Q: The target is a DUF2240 family protein from Thermoplasmata, and the binder is a 65-residue minibinder.
Target sequence: MEAEARRIIASVFKKSGKKKLSSSDFFLILSMDLGWFPPAEAKKFVKWAEENNLLKKDEEDILIPTFDIKTIDIPIDFQPSMKKWKTERKPLRERILEYIEKNSNIEDIDERIKEIMEDKKIFFEVAALFVGINLNLDMGRFFSEVEQFILHEEVEGYG
Starting binder sequence: QSPNEKIVRAYNRLKAAALRGDREDIDRLREAFFQALRDGGIPPDSPRGQSLRLLLPFIVEAANQ

The two are predicted to dock like this:
């Protein structure tokens, strides 16, 4: 997963000839010049790469690799496995839980979530937001996604 | 219009009223939202109903900052 991601990133920067790229140029190279990712998937790849410390982004939306692209061996016929990248998005509950774990020192987060779920009779994802808010974490990044999860995908498994 | 589309519409109306701070509309539209859940076969005290009801104040607070 990370080894393939390093090859993807190195390919983009080598194709551009630049050491840093705006997000829009990065997306265009991935989707148009290389033809590997549709625009929506290119955005998901960049977000994943930032979360895994393979790319960093400055205040002006400029992307910089965190590793030396010159050391990356890229086979001449290299192409990413698109099935792998389409299926690697972590479930929403895992992303919320990881965020709380990374930003707190509490070890019983799962048990706190389950207690709130049972007490308020709500989904795991909403209870996890409550735990994060009670810990004074900025949970706003998840509100829209949790809302859409409940509204649009018919949550028959819970009901 | 499907039952789920009616639920989403009722929720979005409630959310808009909450963002405006219109307390009388909030109470009325909360009941309309719960009625849309019942009409769709989803008890208002179900996880979906309770989750949306309890999430809404935090969304409103975040939007007002």
């Amino acid at each position: 997963m990370e080894a393939e991601a390093r090859r993807i990133i190195a390919s983009v920067f080598k194709k551009s000839g630049k050491k840093k790229l705006s997000s829009s140029d990065f997306f265009l190279i991935l989707s148009m010049d290389l033809g590997w990712f549709p625009p929506a998937e290119a955005k998901k790849f960049v977000k994943w790469a930032e979360e895994n410390n393979l790319l960093k982004k400055d205040e002006e939306d400029i992307l910089i690799p965190t590793f030396d692209i010159k050391t990356i061996d890229i086979p001449i016929d290299f192409q990413p496995s698109m099935k792998k990248w389409k299926t690697e998005r972590k479930p929403l509950r895992e992303r919320i839980l990881e965020y709380i774990e990374k930003n707190s020192n509490i070890e019983d987060i799962d048990e706190r979530i389950k207690e709130i779920m049972e007490d308020k009779k709500i989904f795991f994802e909403v209870a996890a937001l409550f735990v994060g808010i009670n810990l004074n974490l900025d949970m706003g990044r998840f509100f829209s996604e949790v809302e859409q999860f409940i509204l649009h995908e018919e949550v028959e498994g819970y009901g | 219009q499907s039952p789920n589309e009616k639920i989403v519409r009722a929720y979005n109306r409630l959310k808009a009223a909450a963002l405006r701070g219109d307390r009388e509309d909030i109470d009325r539209l909360r009941e309309a939202f719960f009625q849309a859940l019942r009409d769709g076969g989803i008890p208002p005290d179900s996880p979906r109903g309770q989750s949306l009801r309890l999430l809404l104040p935090f969304i409103v607070e975040a939007a007002n900052q």
Everything said here about binding, structures and outcomes alike, comes from computed structure predictions, not from measurements. Trial 1 makes the change Y11→K in the binder's helix 1. How does it fare?

A: It ranks far lower than the starting design, which stays the working design. In the starting design, Y11 hydrogen-bonds to the target's E147 and packs against E147 and L151. With K11, the prediction no longer settles on a confident placement of the binder, so no new contacts can be read. A likely reason is that lysine lacks the aromatic ring that covers L151, even though its charge should suit E147.

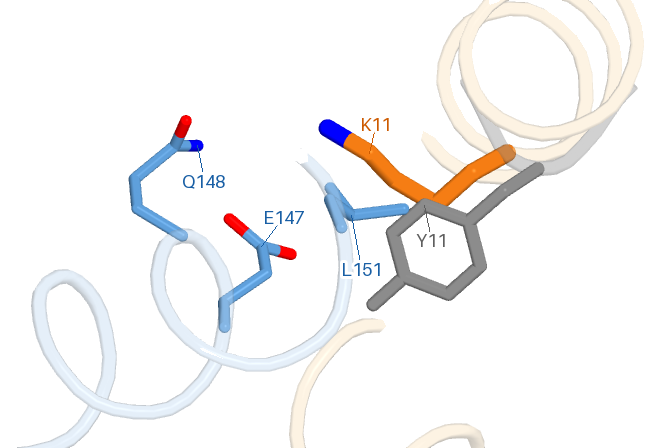
Close-up of Y11→K, laid onto the earlier design's pose, with the old side chain in gray, the new one in orange and the target's E147, Q148 and L151 in blue. Only one of the repeated predictions is pictured each time, with dashes for its possible hydrogen bonds; some don't hold up in repeat predictions, and the text doesn't count them.

Q: Trial 2 pairs R23→P, in the binder's helix 2, with I42→V, in a loop. What is the verdict?

A: The predicted effect is positive, and R23→P/I42→V is carried forward into the working design. Neither binder position has a steady contact with the target, before or after. The contacts therefore don't explain the gain, and the trial can't say which change brings it. An effect on the binder's own fold is possible, but that is a guess.

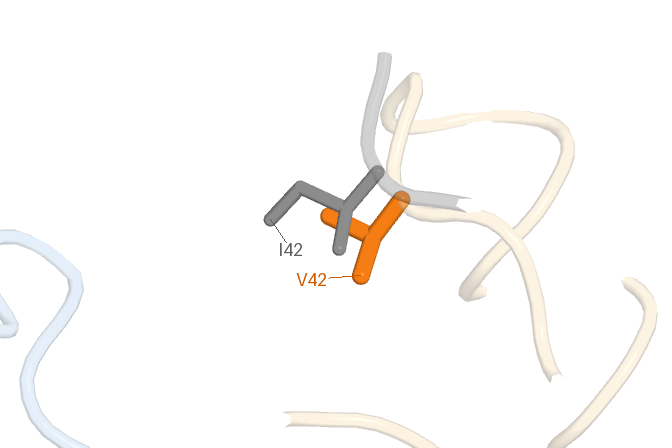
Close-up of I42→V, with no target residue near enough to be drawn.

Q: Trial 3 changes two positions in helix 3, the helix that begins around P47: S51→N/L54→F. Does the pair help?

A: No, it is predicted to bind much more weakly, and the working design is unchanged. S51 starts with a hydrogen bond to the backbone of the target's F123 and packs on I150. N51 keeps both and adds I122, F123 and V126, while F54 keeps K120 and F130 and adds I122 and V126. More contact comes with a worse result. Perhaps two larger side chains crowd this part of the interface; R48 also loses its packing on F123.

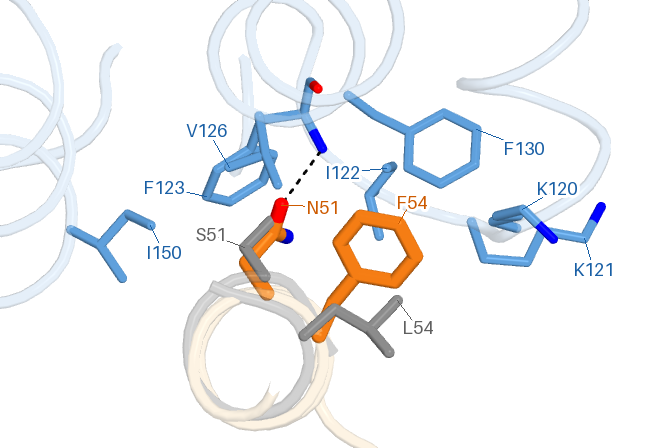
Close-up of S51→N/L54→F beside the target's K120, K121, I122, F123, V126, F130 and I150.

Q: Trial 4 is a single change in helix 1, K15→E. Where does that leave the binder?

A: Far lower in rank, so K15 stays. In the working design, K15 packs on the target's E147 and forms a salt bridge with it. E15 puts a second negative charge close to E147, and repulsion in place of attraction is the probable cause. Small gains elsewhere, R48 on E154 and I59 on F143, don't make up for it.

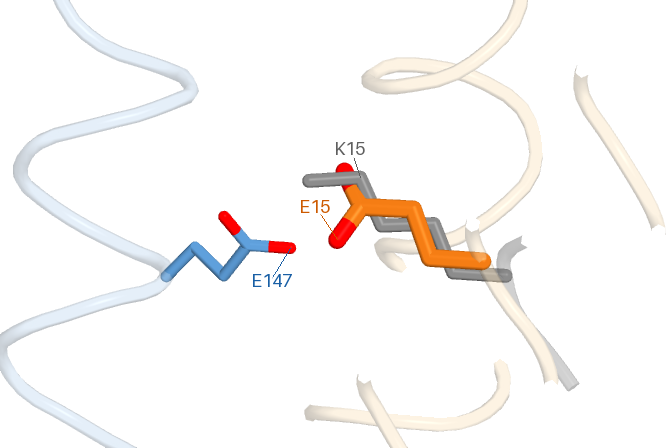
Close-up of K15→E beside the target's E147.

Q: Trial 5 returns to helix 3 with S51→E/L52→I. What do the predictions say?

A: The pair is predicted to be very harmful, and neither change is kept. Before it, S51 holds the F123 backbone and touches I150, while L52 packs on the target's I150 and L151. Afterwards the binder has no reliably predicted placement. A larger, charged side chain at 51, near greasy I150, may be part of the trouble, but the trial doesn't separate it from L52→I.

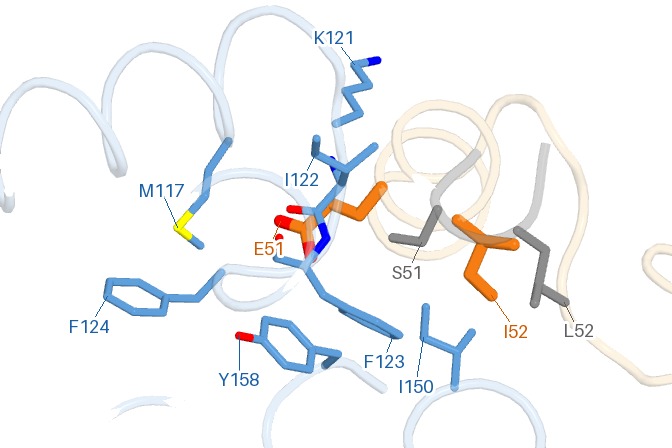
Close-up of S51→E/L52→I, laid onto the earlier design's pose, with the target's M117, K121, I122, F123, F124, I150 and Y158.

Q: Trial 6 changes position 51 alone: S51→L. Does a greasy side chain do well there?

A: It is predicted to impair binding badly, and S51 remains. Here the result belongs to one change. Leucine can't make the serine side chain's hydrogen bond to the F123 backbone, and it is bulkier; either could be why the binder again loses a confident placement. Having oily target residues nearby is evidently not enough to favor leucine.

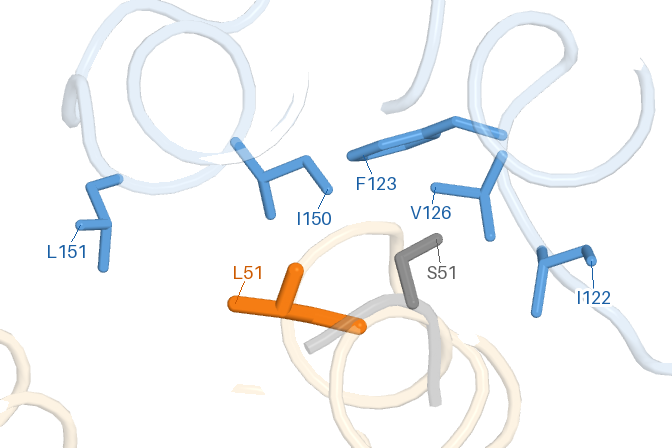
Close-up of S51→L, laid onto the earlier design's pose, with the target's I122, F123, V126, I150 and L151.

Q: Trial 7 changes two more helix 3 positions, R48→F/L52→M. How does this version rank?

A: It ranks lower, by a plain margin, and the working design stands. R48 packs on the target's F123 and hydrogen-bonds to the backbone of I150 and L151. F48 packs widely, on F123, I150, E154, V155 and Y158, but can't make those hydrogen bonds. M52 still covers I150 and L151, as L52 does. The lost polar contacts plausibly outweigh the added packing, though V8 also loses L151 and S51 loses I150.

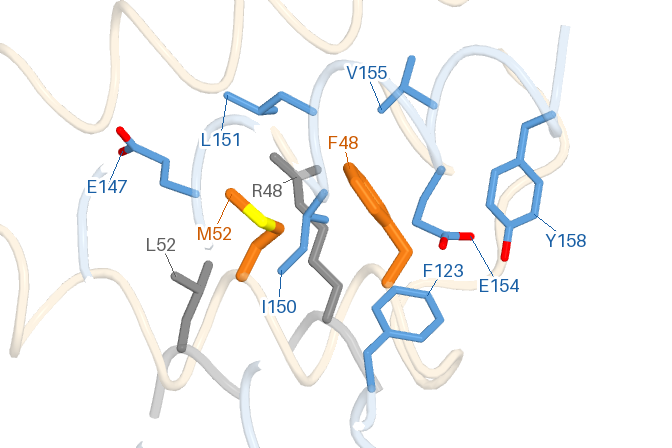
Close-up of R48→F/L52→M beside the target's F123, E147, I150, L151, E154, V155 and Y158.

Q: Trial 8 combines S46→N, in the loop before helix 3, with Q50→K, within that helix. Better or worse?

A: Much worse, by prediction, so both changes are dropped. Residue 46 only grazes the target's K121 either way. Q50 lightly touches K120, K121 and I122, whereas K50 packs on K121. That sets a positive side chain against a positive one, which may explain the fall, although the two changes are not tested apart.

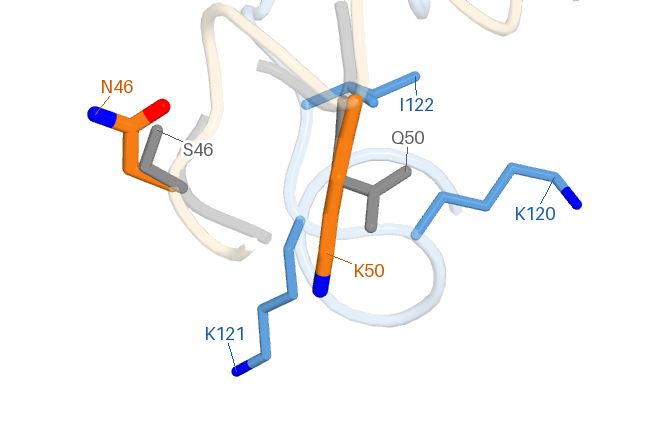
Close-up of S46→N/Q50→K beside the target's K120, K121 and I122.

Q: Trial 9 joins N12→R, in helix 1, to S46→G, in the loop. What is the outcome?

A: It ranks higher, and N12→R/S46→G joins the working design. N12 has no steady target contact, and R12 merely grazes the target's Q148; G46 stays at the edge of K121, as S46 does. The clearer differences lie elsewhere: S51 now also packs on I122 and V126, and I59 packs on F143. These may contribute, but the credit can't be divided between the two changes.

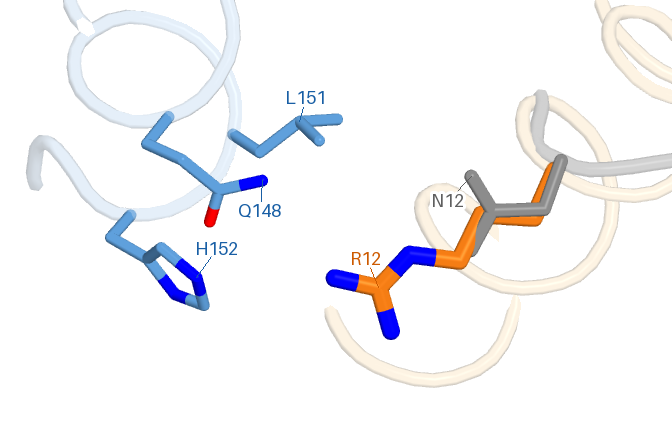
Close-up of N12→R beside the target's Q148, L151 and H152.

Q: Trial 10 enlarges two side chains, V8→L in helix 1 and A62→L near the end of helix 3. Is bigger better?

A: Not here: the pair is predicted to bind far more weakly, and V8 and A62 are retained. L8 keeps V8's packing on the target's L151 and adds H152, and L62 stays on F143 as A62 does. K15, however, loses its packing on E147. The extra bulk may shift the helices slightly, but the contacts don't show which change is to blame.

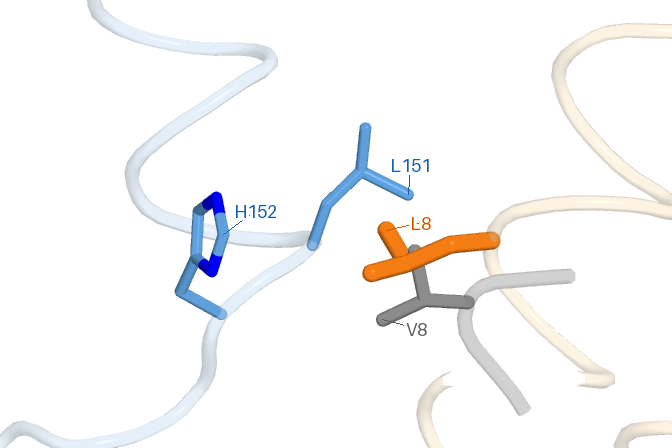
Close-up of V8→L beside the target's L151 and H152.

Q: Trial 11 changes neighbors at the start of helix 3, P47→Y/R48→S. How does it compare?

A: It falls far below the working design, which keeps P47 and R48. Y47 holds P47's contacts with the target's I122 and F123 and adds K121. S48, by contrast, only skims F123, I150 and E154, and R48's hydrogen bonds to the backbone of I150 and L151 are gone. Serine is probably too short to replace arginine here, though a share of the loss could come from Y47.

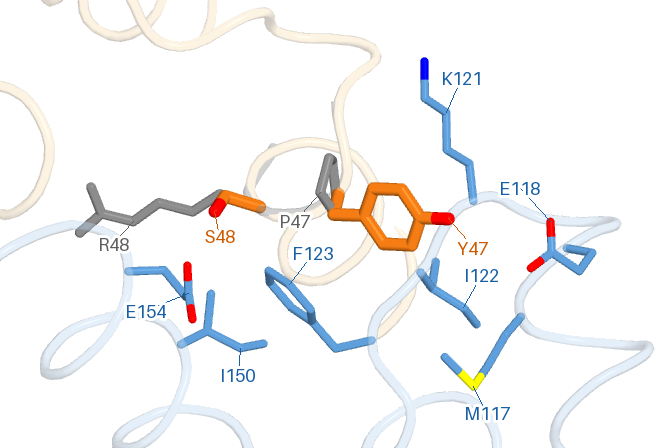
Close-up of P47→Y/R48→S, with the old binder laid onto the new pose, beside the target's M117, E118, K121, I122, F123, I150 and E154.

Q: Trial 12 introduces two aromatic side chains, D45→W in the loop and S51→Y in helix 3. Are they accepted?

A: No; the predicted effect is strongly negative. D45 just brushes the target's K121, while S51 bonds to the F123 backbone and packs on I122, V126 and I150. With both changes, the binder's placement becomes uncertain. Tyrosine is polar but much larger than serine, so size at 51 is a reasonable suspect, with W45 not ruled out.

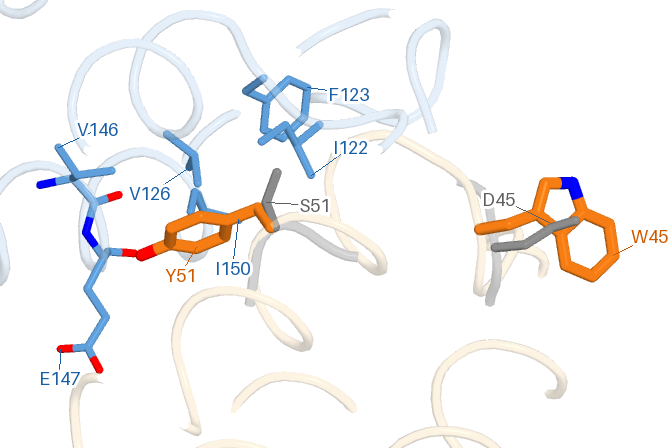
Close-up of D45→W/S51→Y, laid onto the earlier design's pose, with the target's I122, F123, V126, V146, E147 and I150.

Q: Trial 13 also brings in two aromatics, P47→F/L55→Y, both in helix 3. Where does it rank?

A: Lower, though not drastically, and neither change is adopted. F47 keeps I122 and F123 on the target and gains M117 and K121. Y55 goes from L55's packing on E147 to contacts with V126, L129, V146, E147 and I150, plus a hydrogen bond to the F143 backbone. Meanwhile S51 loses I122 and V126, and L54 loses K120. Fitting in the larger rings may disturb neighboring contacts.

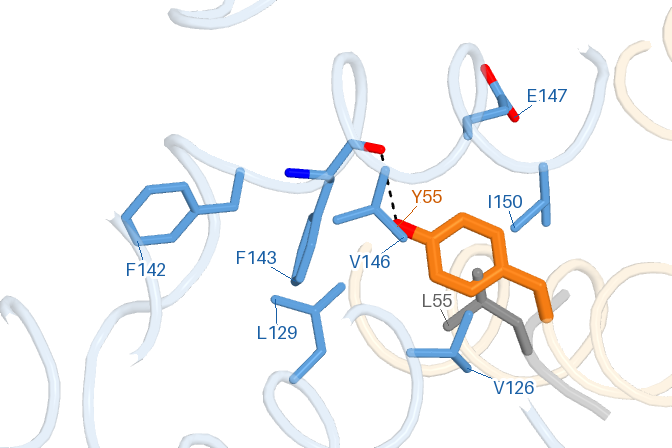
Close-up of L55→Y, with the old binder laid onto the new pose, beside the target's V126, L129, F142, F143, V146, E147 and I150.

Q: Trial 14 trims an aromatic from each of two helices, Y11→V in helix 1 and F58→L in helix 3. What follows?

A: The pair is predicted to be very harmful, so Y11 and F58 stay. V11 keeps L151 on the target but loses the hydrogen bond and packing with E147. L58 keeps F130 and I133 but loses F143, which I59 no longer touches either. Losing aromatic surface at both places fits the result, without showing which loss matters more.

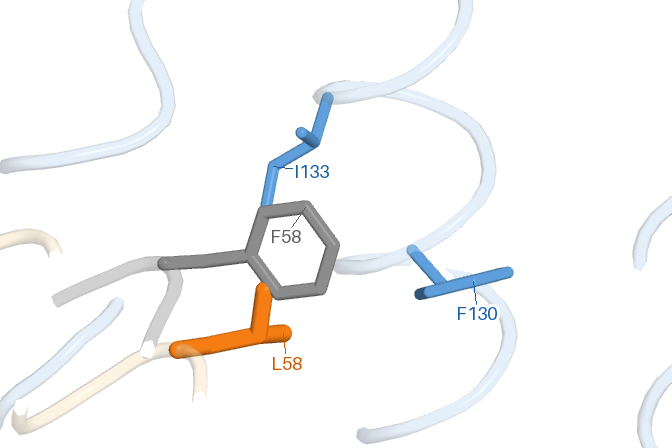
Close-up of F58→L, with the old binder laid onto the new pose, beside the target's F130 and I133.

Q: Trial 15 is one change within helix 3, P57→D. What does it do?

A: It is predicted to improve binding, and P57→D becomes part of the working design. Neither P57 nor D57 has a steady target contact, so any benefit is indirect. Proline fits poorly inside a helix, so aspartate may let helix 3 sit better. Around it, L54 gains V126 and F58 gains L129 on the target, while P47 and S51 lose I122 and L54 loses K120.

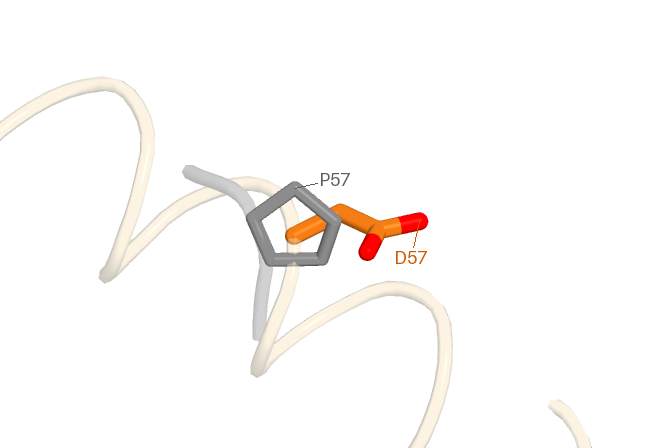
Close-up of P57→D, with the old binder laid onto the new pose and no target residue near enough to be drawn.

Q: Trial 16 applies L52→K/L54→F in helix 3. Is this a gain?

A: The prediction is plainly negative, and both leucines remain. K52 still packs on the target's I150 and L151, and adds a salt bridge with E154 and a hydrogen bond to the I150 backbone. F54 trades V126 for K120, I122 and F130. But R48 loses its hydrogen bonds to the backbone of I150 and L151. New polar contacts at 52 may simply come at the expense of R48's.

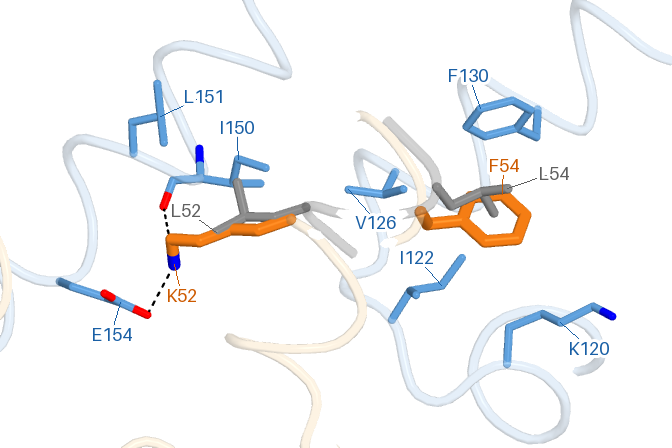
Close-up of L52→K/L54→F beside the target's K120, I122, V126, F130, I150, L151 and E154.

Q: Trial 17 tests position 11 by itself, Y11→N. Does a small polar side chain serve?

A: It ranks far lower, and Y11 is kept. N11 still hydrogen-bonds to the target's E147, but the packing on E147 and L151 disappears. Since the hydrogen bond survives, the missing aromatic bulk is the likelier cause.

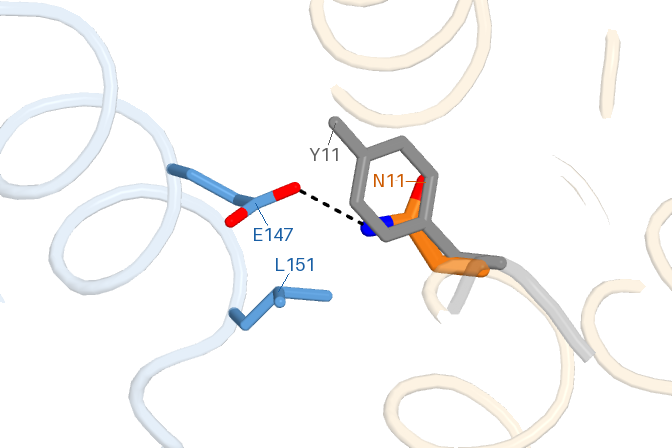
Close-up of Y11→N beside the target's E147 and L151.

Q: Trial 18 combines R9→E, in helix 1, with S51→M, in helix 3. How does it score against the working design?

A: Far below it, so neither change is carried forward. Residue 9 has no steady target contact in either version. M51 packs on the target's I122, F123, V126 and I150, yet gives up S51's hydrogen bond to the F123 backbone, and both P47 and R48 lose their packing on F123. The larger, nonpolar side chain at 51 is a plausible cause, but a part played by E9 can't be excluded.

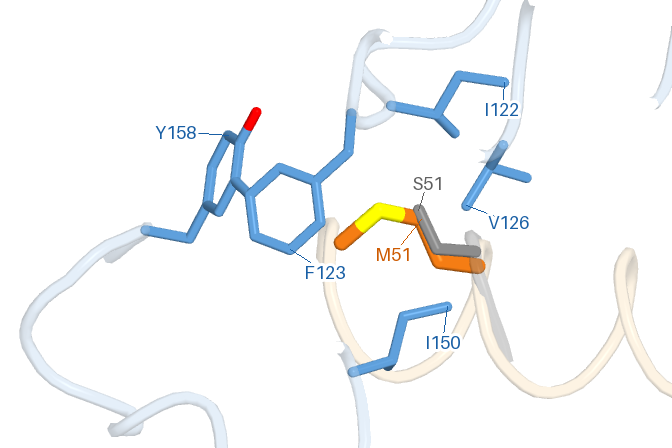
Close-up of S51→M beside the target's I122, F123, V126, I150 and Y158.

Q: Trial 19 shrinks two helix 3 side chains, R48→G/I59→V. What is the result?

A: It is predicted to bind much more weakly, and the working design holds. G48 has no side chain to make R48's hydrogen bonds to the backbone of I150 and L151, and only grazes the target's F123, I150 and E154. V59 still packs on F143, as I59 does. The loss at 48 looks like the larger one, though the pair is not split.

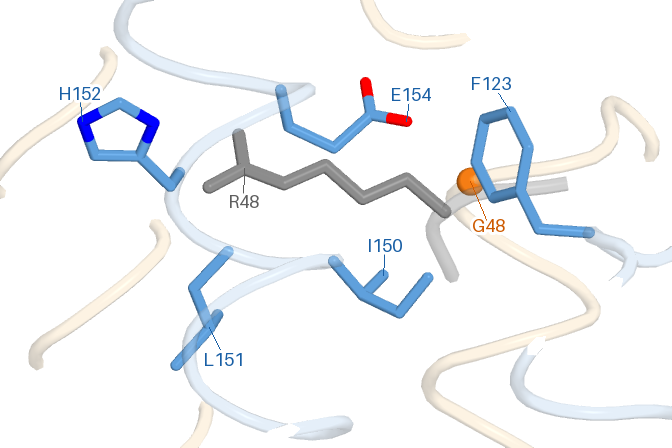
Close-up of R48→G beside the target's F123, I150, L151, H152 and E154.

Q: Which design is the overall best, and what does it carry?

A: The best is the one formed in trial 15, with R23→P, I42→V, N12→R, S46→G and P57→D. It ranks far higher than the starting design, and its interface is predicted with confidence.
Final binder sequence: QSPNEKIVRAYRRLKAAALRGDPEDIDRLREAFFQALRDGGVPPDGPRGQSLRLLLDFIVEAANQ

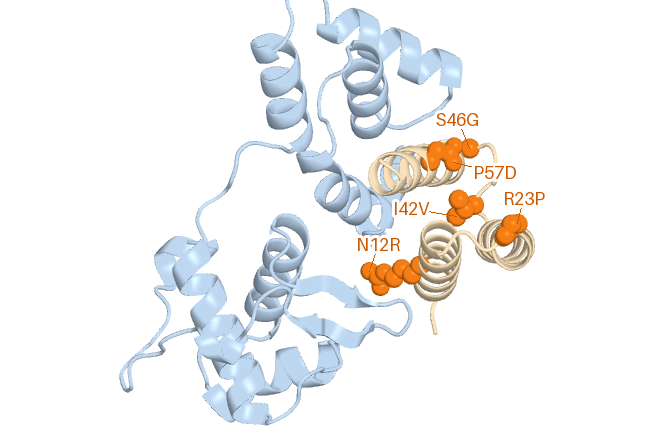
The whole final complex, with the target in pale blue, the binder in pale orange and the side chains that differ from the start as orange spheres.

Q: What, then, does this target want from a binder?

A: The predictions favor two binder helices that combine greasy packing with a few well-placed polar contacts.

In helix 1, keep a positive side chain at 15 to pair with the target's E147; a negative one there is predicted to be very harmful. Keep tyrosine at 11, where lysine and asparagine each fail alone and valine fails alongside another change. It needs both its ring and its contact with E147. Valine at 8 suits L151, and leucine there has only been tried with A62→L.

In helix 3, arginine at 48 reaches the backbone of I150 and L151. Phenylalanine, serine and glycine all rank lower there, each with a partner change. Position 51 favors a small side chain that can hydrogen-bond to the F123 backbone: leucine fails alone, and asparagine, glutamate, tyrosine and methionine fail in pairs. Leucines at 52, 54 and 55, phenylalanine at 58, isoleucine at 59 and alanine at 62 cover the target's greasy surface, from I150 and L151 across V126 to F130 and F143. Their replacements come only in pairs, so those preferences are less certain.

Avoid adding bulk just to gain contacts, since several variants touch more of the target and still rank lower. Be wary of positive charge at 50, near K120 and K121, though that too rests on a paired trial. Finally, look beyond the interface: the changes that are kept fall at positions with little or no direct target contact, and only P57→D earns its credit alone.